Researcher: The starting design is a 63-residue minibinder against a YdhG-like domain-containing protein from Halioglobus.

Target: MTLPSNFVGTVRRRPRPVTPEVNAYLQALPDNWRARITGLIDMIAALYPDALLDSKYRMPAFRQGDGWVSVGSQKHYVSLYACSAEHLAAFRELHPGVKGGKGRLDFRDRDDIALDDLKQVVRSAMEQ

Starting binder: MSRRRRRREAERVFAEFQRKFPPTEENAPYNASYGETGYPPSALDSDEGFSLFNRAMRLSADA

Here is the predicted structure of the unmutated complex.
Amino acid sequence: MTLPSNFVGTVRRRPRPVTPEVNAYLQALPDNWRARITGLIDMIAALYPDALLDSKYRMPAFRQGDGWVSVGSQKHYVSLYACSAEHLAAFRELHPGVKGGKGRLDFRDRDDIALDDLKQVVRSAMEQ
Amino acid sequence: MSRRRRRREAERVFAEFQRKFPPTEENAPYNASYGETGYPPSALDSDEGFSLFNRAMRLSADA
């Protein structure tokens, strides 16, 4: 009997448990936005597995010291917020077609979410 | 300031944020809490809105 071999070809890594509030947020979303926000959450959690993740202010947010990153859904796009606009500068230079606001990137359904390029944004914000 | 005082101050700051930037029904389906509405995107685009939200986040981070 070899327990590891029973799972060859199956990804064993699972998303970490989330609070009931974060889970409720995710379950209320349409399937396509849930998948996109879950992808963002999984990416951030992999970089910062010990960071606090909650929905205390109505959107899932990762928090570490004075740094934070939040993800949320609006009517027509998924947004990533960072604790200061400067954290977004390098991403905006690489992806000028992605819209947003102060401290915010907005990903329409037709916009690819370039997760690898967002890692620098997340590191910059979380280590502020 | 004590941890309890910081939590209460964070709540006061967030209440001020909500008062100045009231949630909208347009975003309600995307809010995980029953009976709450989303915020207009402009709430965090303004210097005042961003500052209030950011302060609430920092005051509550050690909870």

How does it sit?

Modeller: Its third helix lays F50, F53 and M57 across a target surface that includes Y57, W68 and C83. Binder F14 meets target Y57 and R58, while acidic side chains pair with target R58, K102 and R104. All structures and binding effects here are computed, not measured, and may be mistaken.

Researcher: Binder E36 forms a salt bridge with target R58, and N54 hydrogen-bonds to target W68 and C83. What happens to binding with E36K and N54E?

Modeller: It likely goes down. The bridge and both hydrogen bonds disappear. Glutamate lacks asparagine's donor group, which may matter, but either swap could be responsible.

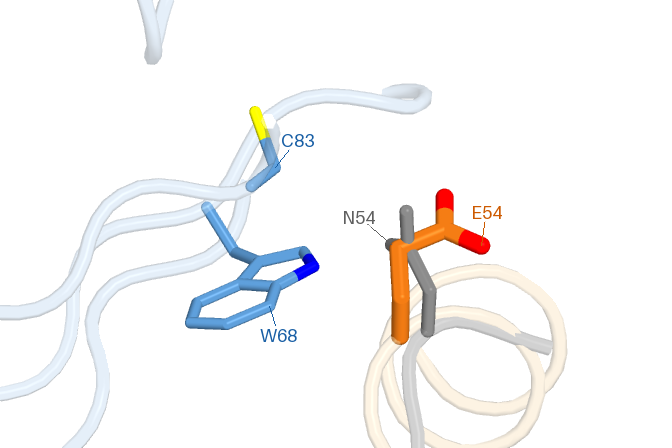
N54E beside target W68 and C83, with the old side chain gray, the new orange and target residues blue. In every panel, a dashed line is a polar contact in that particular model; some don't hold up in repeat predictions, and the text doesn't count them.

Researcher: Binder A10 grazes target Y57, D45 bonds to target K102 and R104, and binder R58 touches target D66. Say we introduce A10L, D45G and R58E. Gain, loss or no real change?

Modeller: A large predicted loss. No reliable pose emerges, so blaming the removal of D45's charge is only a guess.

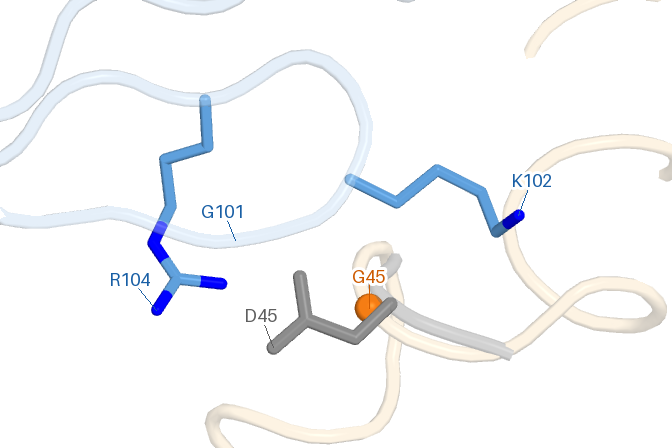
D45G laid onto the earlier pose, near target G101, K102 and R104.

Researcher: Binder Y30 rests on target P30, W33 and K75, and A32 skims target Y25. Could Y30N with A32W cost some grip?

Modeller: No, the predicted grip stays about as before, and we keep the starting design. N30 still touches target W33, and new hydrogen bonds to target K75 and R58 may offset the lost ring.

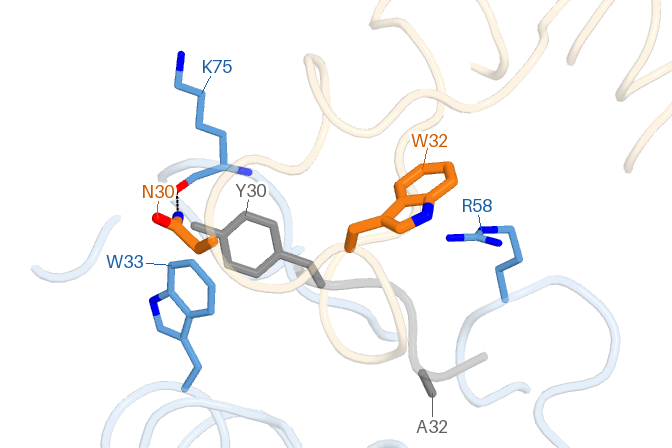
Y30N and A32W near target W33, R58 and K75, with the old binder laid onto the new pose.

Researcher: Binder Y39 touches target R58, L44 target Y81, and F50 target C83, S84 and K102. Is Y39Q with L44I and F50W beneficial, detrimental or neutral?

Modeller: Detrimental, by prediction. Q39 disengages, I44 keeps its partner, and W50 trades target S84 for W68 and G103. Its bulk may displace the third helix, which loses contacts with target Y57.

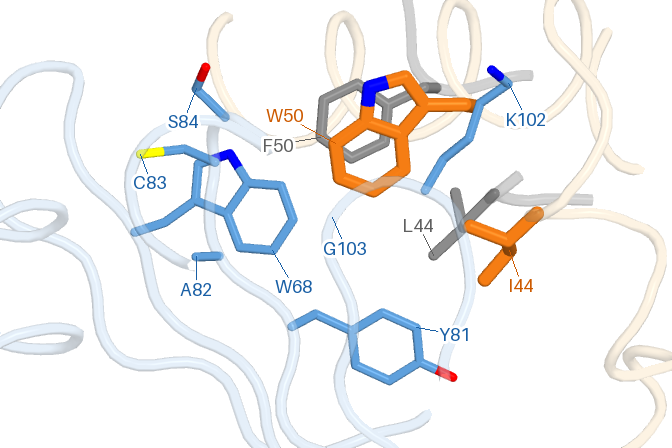
F50W and L44I among target W68, Y81, C83 and K102.

Researcher: Binder P29 has no steady partner, F50 lies against target C83, and binder R58 against target D66. What happens with P29M, F50V and R58N?

Modeller: Binding likely drops sharply, and the binder cannot be placed with confidence. Valine may underfill the phenylalanine's site, though that swap isn't isolated.

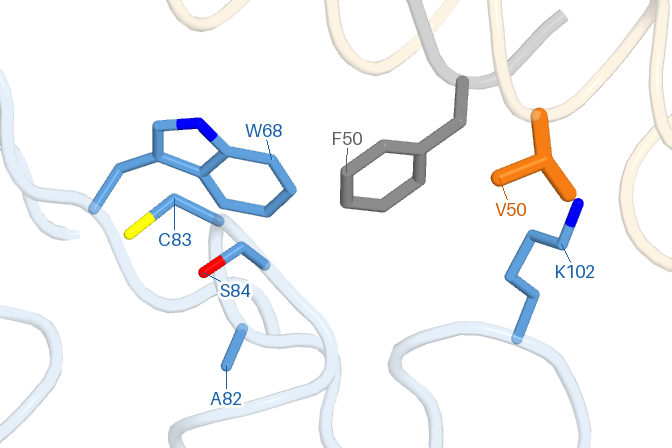
F50V near target W68, C83, S84 and K102.

Researcher: Binder F14 leans on target Y57 and R58, while E26 and N31 make no lasting contact. Suppose we make F14N, E26I and N31E. Gain, loss or neither?

Modeller: A predicted loss. The pose shifts and N14 keeps only target Y57, suggesting that the ring helps seat the first helix.

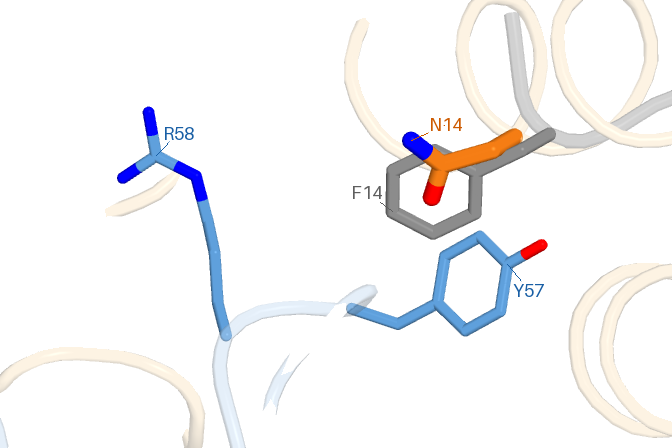
F14N beside target Y57 and R58.

Researcher: Binder Y34 and P40 lack steady partners, and A56 contacts target Y57. Could Y34D, P40L and A56I loosen the grip?

Modeller: No, the modelled grip tightens, making this the incumbent, the design we build on. D34 pairs with target R58, L40 covers target R58 and M59, and I56 stays on target Y57. Charge pairing and hydrophobic packing may both contribute.

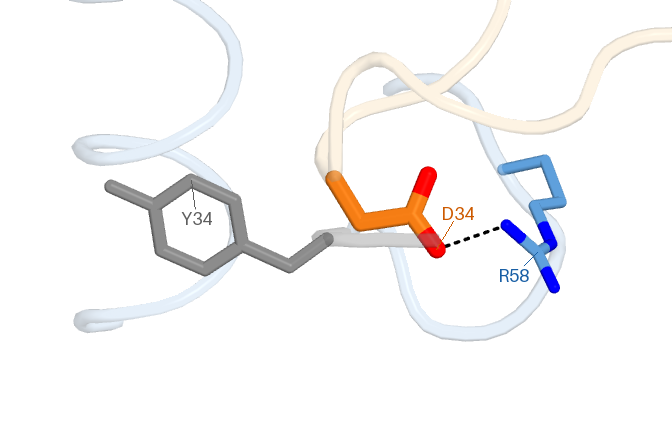
Y34D beside target R58.

Researcher: Binder L44 sits on target Y81, and D45 bonds to target R104 and the K102 backbone. How would you label L44E with D45N?

Modeller: Strongly detrimental in the prediction. Both positions let go of the target. Plausibly, glutamate suits the aromatic surface poorly, while asparagine cannot form a salt bridge.

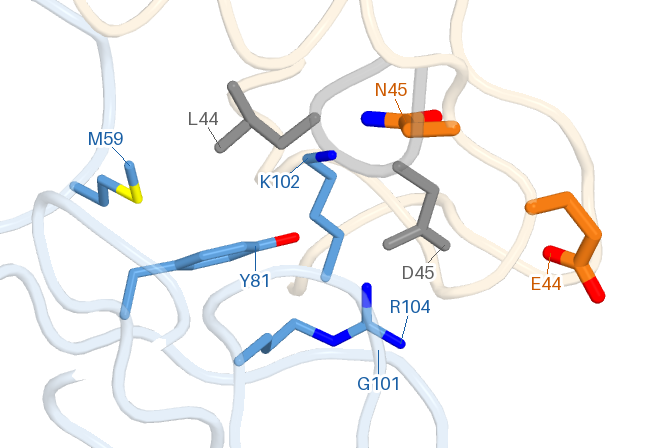
L44E and D45N near target Y81, K102 and R104.

Researcher: Binder Y30 now touches target K75, and M57 spans target Y57, R63 and W68. What does Y30E with M57I do to binding?

Modeller: It likely falls steeply. E30 moves to target W33, and I57 loses target Y57. Branched isoleucine may lack methionine's reach, but the contacts hardly explain so large a fall.

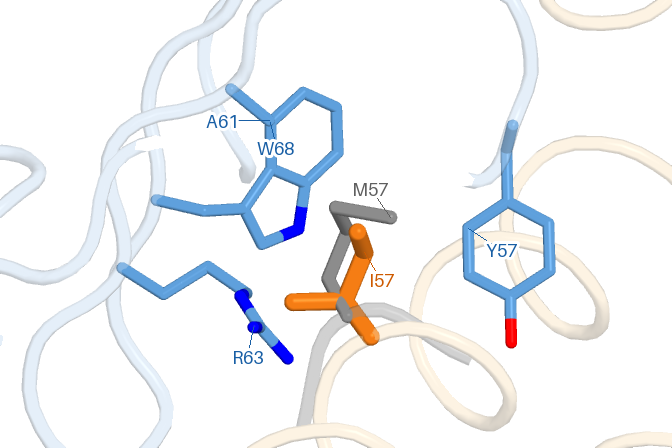
M57I among target Y57, R63 and W68.

Researcher: Binder D45 still pairs with target R104, and A63 brushes target L52. Say we combine D45N with A63S. Gain, loss or no change?

Modeller: A computed loss. N45 hydrogen-bonds to target R104 but loses the salt bridge and the bond to target K102, while S63 bonds to target K56. Both D45N designs suggest the charge matters.

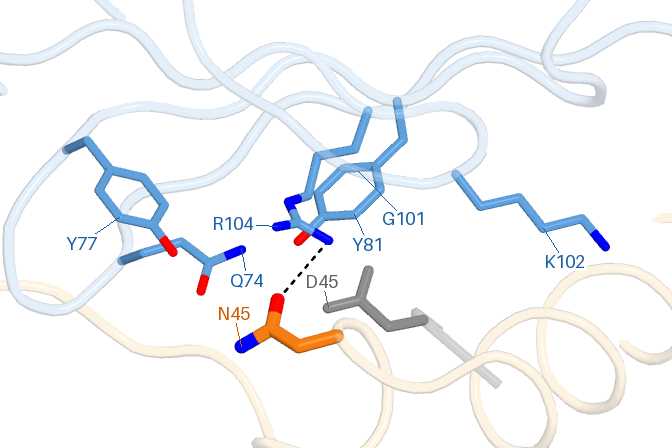
D45N near target G101, K102 and R104.

Researcher: Binder P41 touches target Q74, and F53 nestles among target Y57, M59 and W68. Could P41A with F53Y weaken the hold?

Modeller: No, it is predicted to tighten, and both swaps join the incumbent. Y53 keeps the packing and hydrogen-bonds to the target Y57 backbone, a plausible benefit of its hydroxyl. A41 only grazes target Y81 and R104.

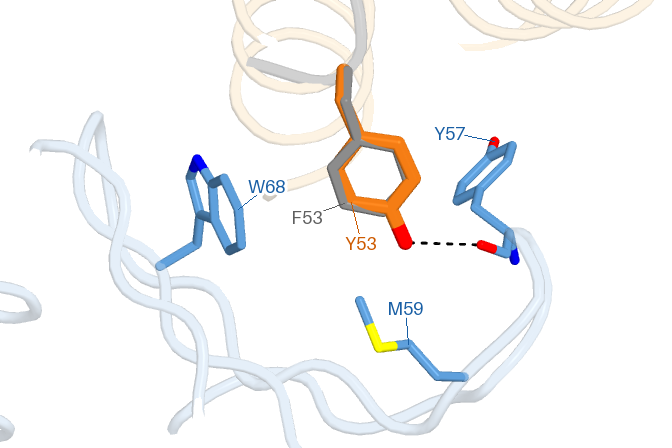
F53Y among target Y57, M59 and W68.

Researcher: Binder loop residues S33, T37 and G38 have no steady contacts. Choose a label for S33P, T37D and G38D.

Modeller: Beneficial, as modelled, so all three carry forward. D37 bonds to target Y77 and R104, D38 meets target Q74, and P33 brushes target K75, which now pairs with binder D34. An acidic, perhaps stiffer loop seems to suit this basic patch.

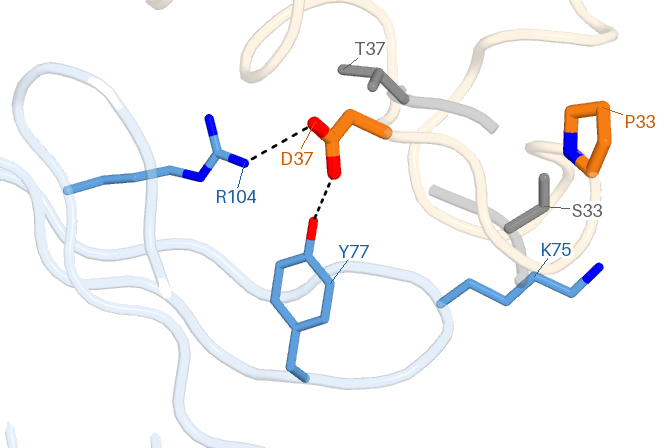
T37D and S33P near target K75, Y77 and R104.

Researcher: Binder F14 lies on target Y57 and R58, and A32's backbone bonds to target K75. What happens with F14W and A32S?

Modeller: Binding likely goes down. W14 keeps the same partners, but S32 detaches and the loop loses bonds to target K75, H76 and Y77, which may explain the decline.

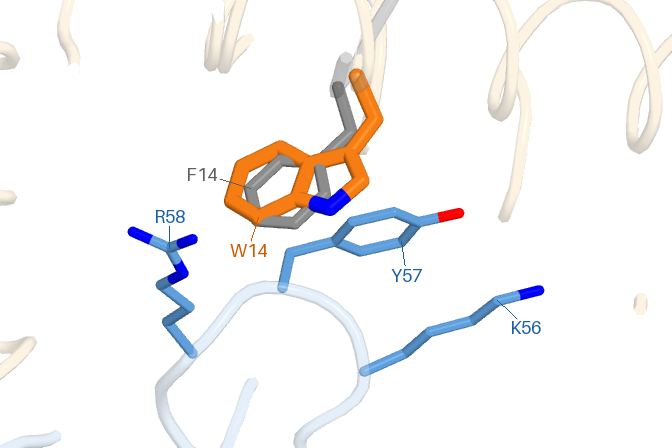
F14W beside target K56, Y57 and R58.

Researcher: Binder N31 skims target K75, and S51 has no steady partner. Say F14W comes with N31D and S51A instead. Gain, loss or neither?

Modeller: An expected loss. W14 packs as before, D31 and S51 hold nothing, and the loop loses bonds to target K75, Y77 and R104. The larger ring may disturb the loop indirectly.

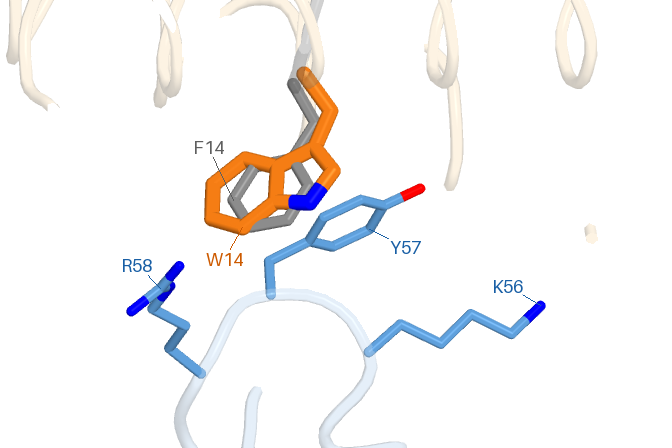
F14W in this variant, with target K56, Y57 and R58.

Researcher: Binder E36 now lacks a steady contact, and Y39 rests on target R58. Could E36N with Y39A cost some grip?

Modeller: No, the predicted grip is much the same, and the incumbent stays. N36 remains free, A39 scarcely reaches target R58, and the loop's bonds rearrange. That tyrosine appears dispensable here.

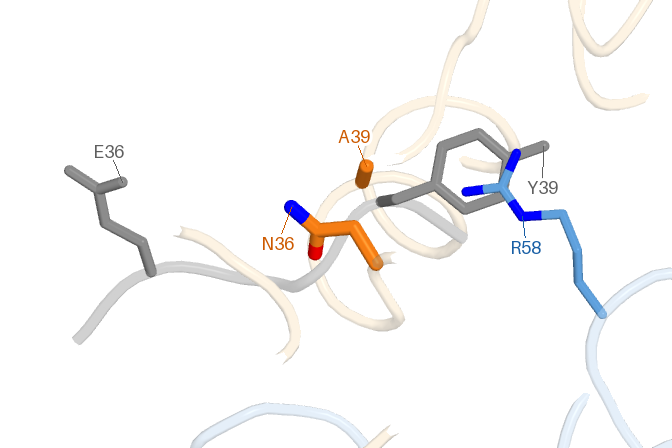
E36N and Y39A near target R58, with the old binder laid onto the new pose.

Researcher: Binder E11 grazes target Y57, which F14 also contacts. Which label fits E11D with F14W?

Modeller: Detrimental, by prediction. D11 gains a salt bridge with target K56, yet loop bonds to target K75, H76 and Y77 go. Every F14W design fares worse, implicating tryptophan, although it never appears alone.

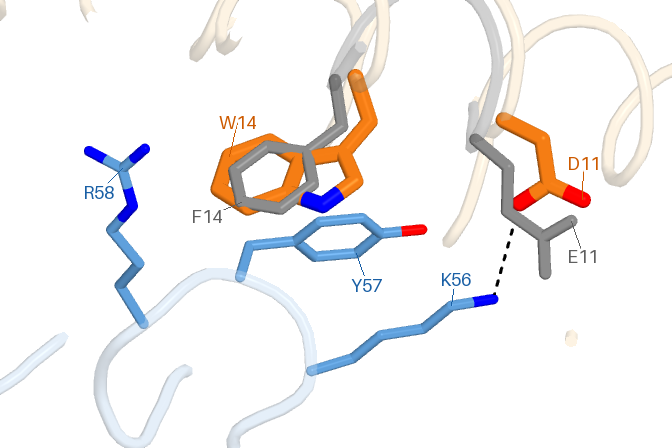
F14W and E11D near target K56, Y57 and R58.

Researcher: Binder D37 bonds to target Y77 and R104, L40 covers target R58 and M59, and Y53 bonds to target Y57. What happens with the reversions D37T, L40P and Y53F?

Modeller: Binding likely goes down. P40 and F53 keep the packing partners, but the polar bonds from positions 37 and 53 vanish, suggesting that they contribute.

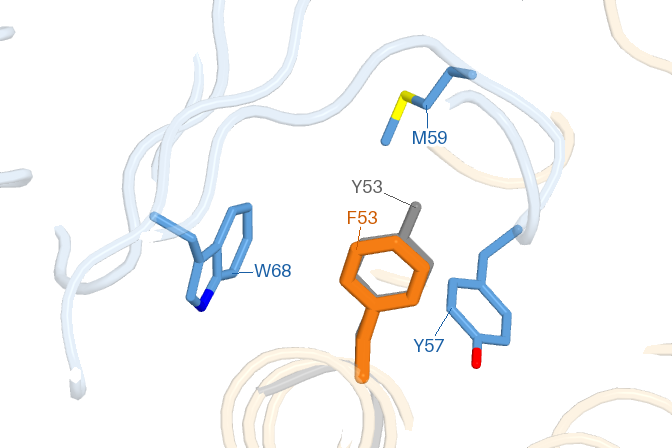
Y53F among target Y57, M59 and W68.

Researcher: Which design is best overall?

Modeller: The incumbent, carrying S33P, Y34D, T37D, G38D, P40L, P41A, F53Y and A56I. It is predicted to bind far better than the start, with a confidently modelled interface.

Final binder: MSRRRRRREAERVFAEFQRKFPPTEENAPYNAPDGEDDYLASALDSDEGFSLYNRIMRLSADA

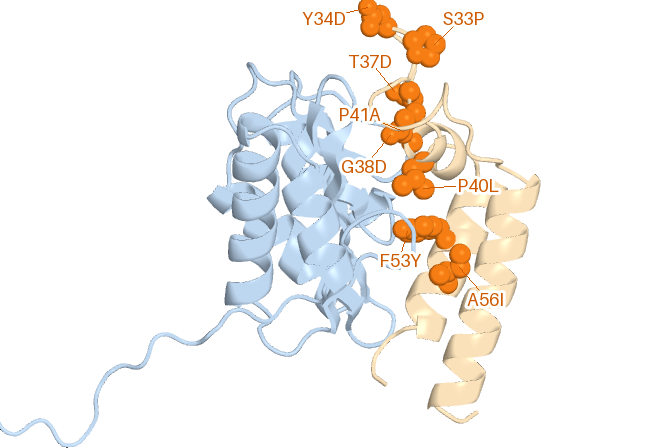
The final complex, with the target pale blue, the binder pale orange and side chains changed from the start as orange spheres.

Researcher: So what does this target want from a binder?

Modeller: The predictions favor hydrophobic packing bordered by acids, though grouped swaps leave individual credit uncertain. For packing, they favor phenylalanine at binder positions 14 and 50, leucine at 44 against target Y81 and perhaps at 40 against target M59, and tyrosine at 53 and methionine at 57 against target Y57 and W68. For polar contacts, they favor aspartates at binder 34, 37 and 45, facing target K75 and R104, and asparagine at 54 to bond with target W68 and C83.

They disfavor designs that neutralize binder D45, put a charge at 44 or 54, resize the rings at 14 or 50, or branch the side chain at 57. Binder position 39 appears to need little bulk.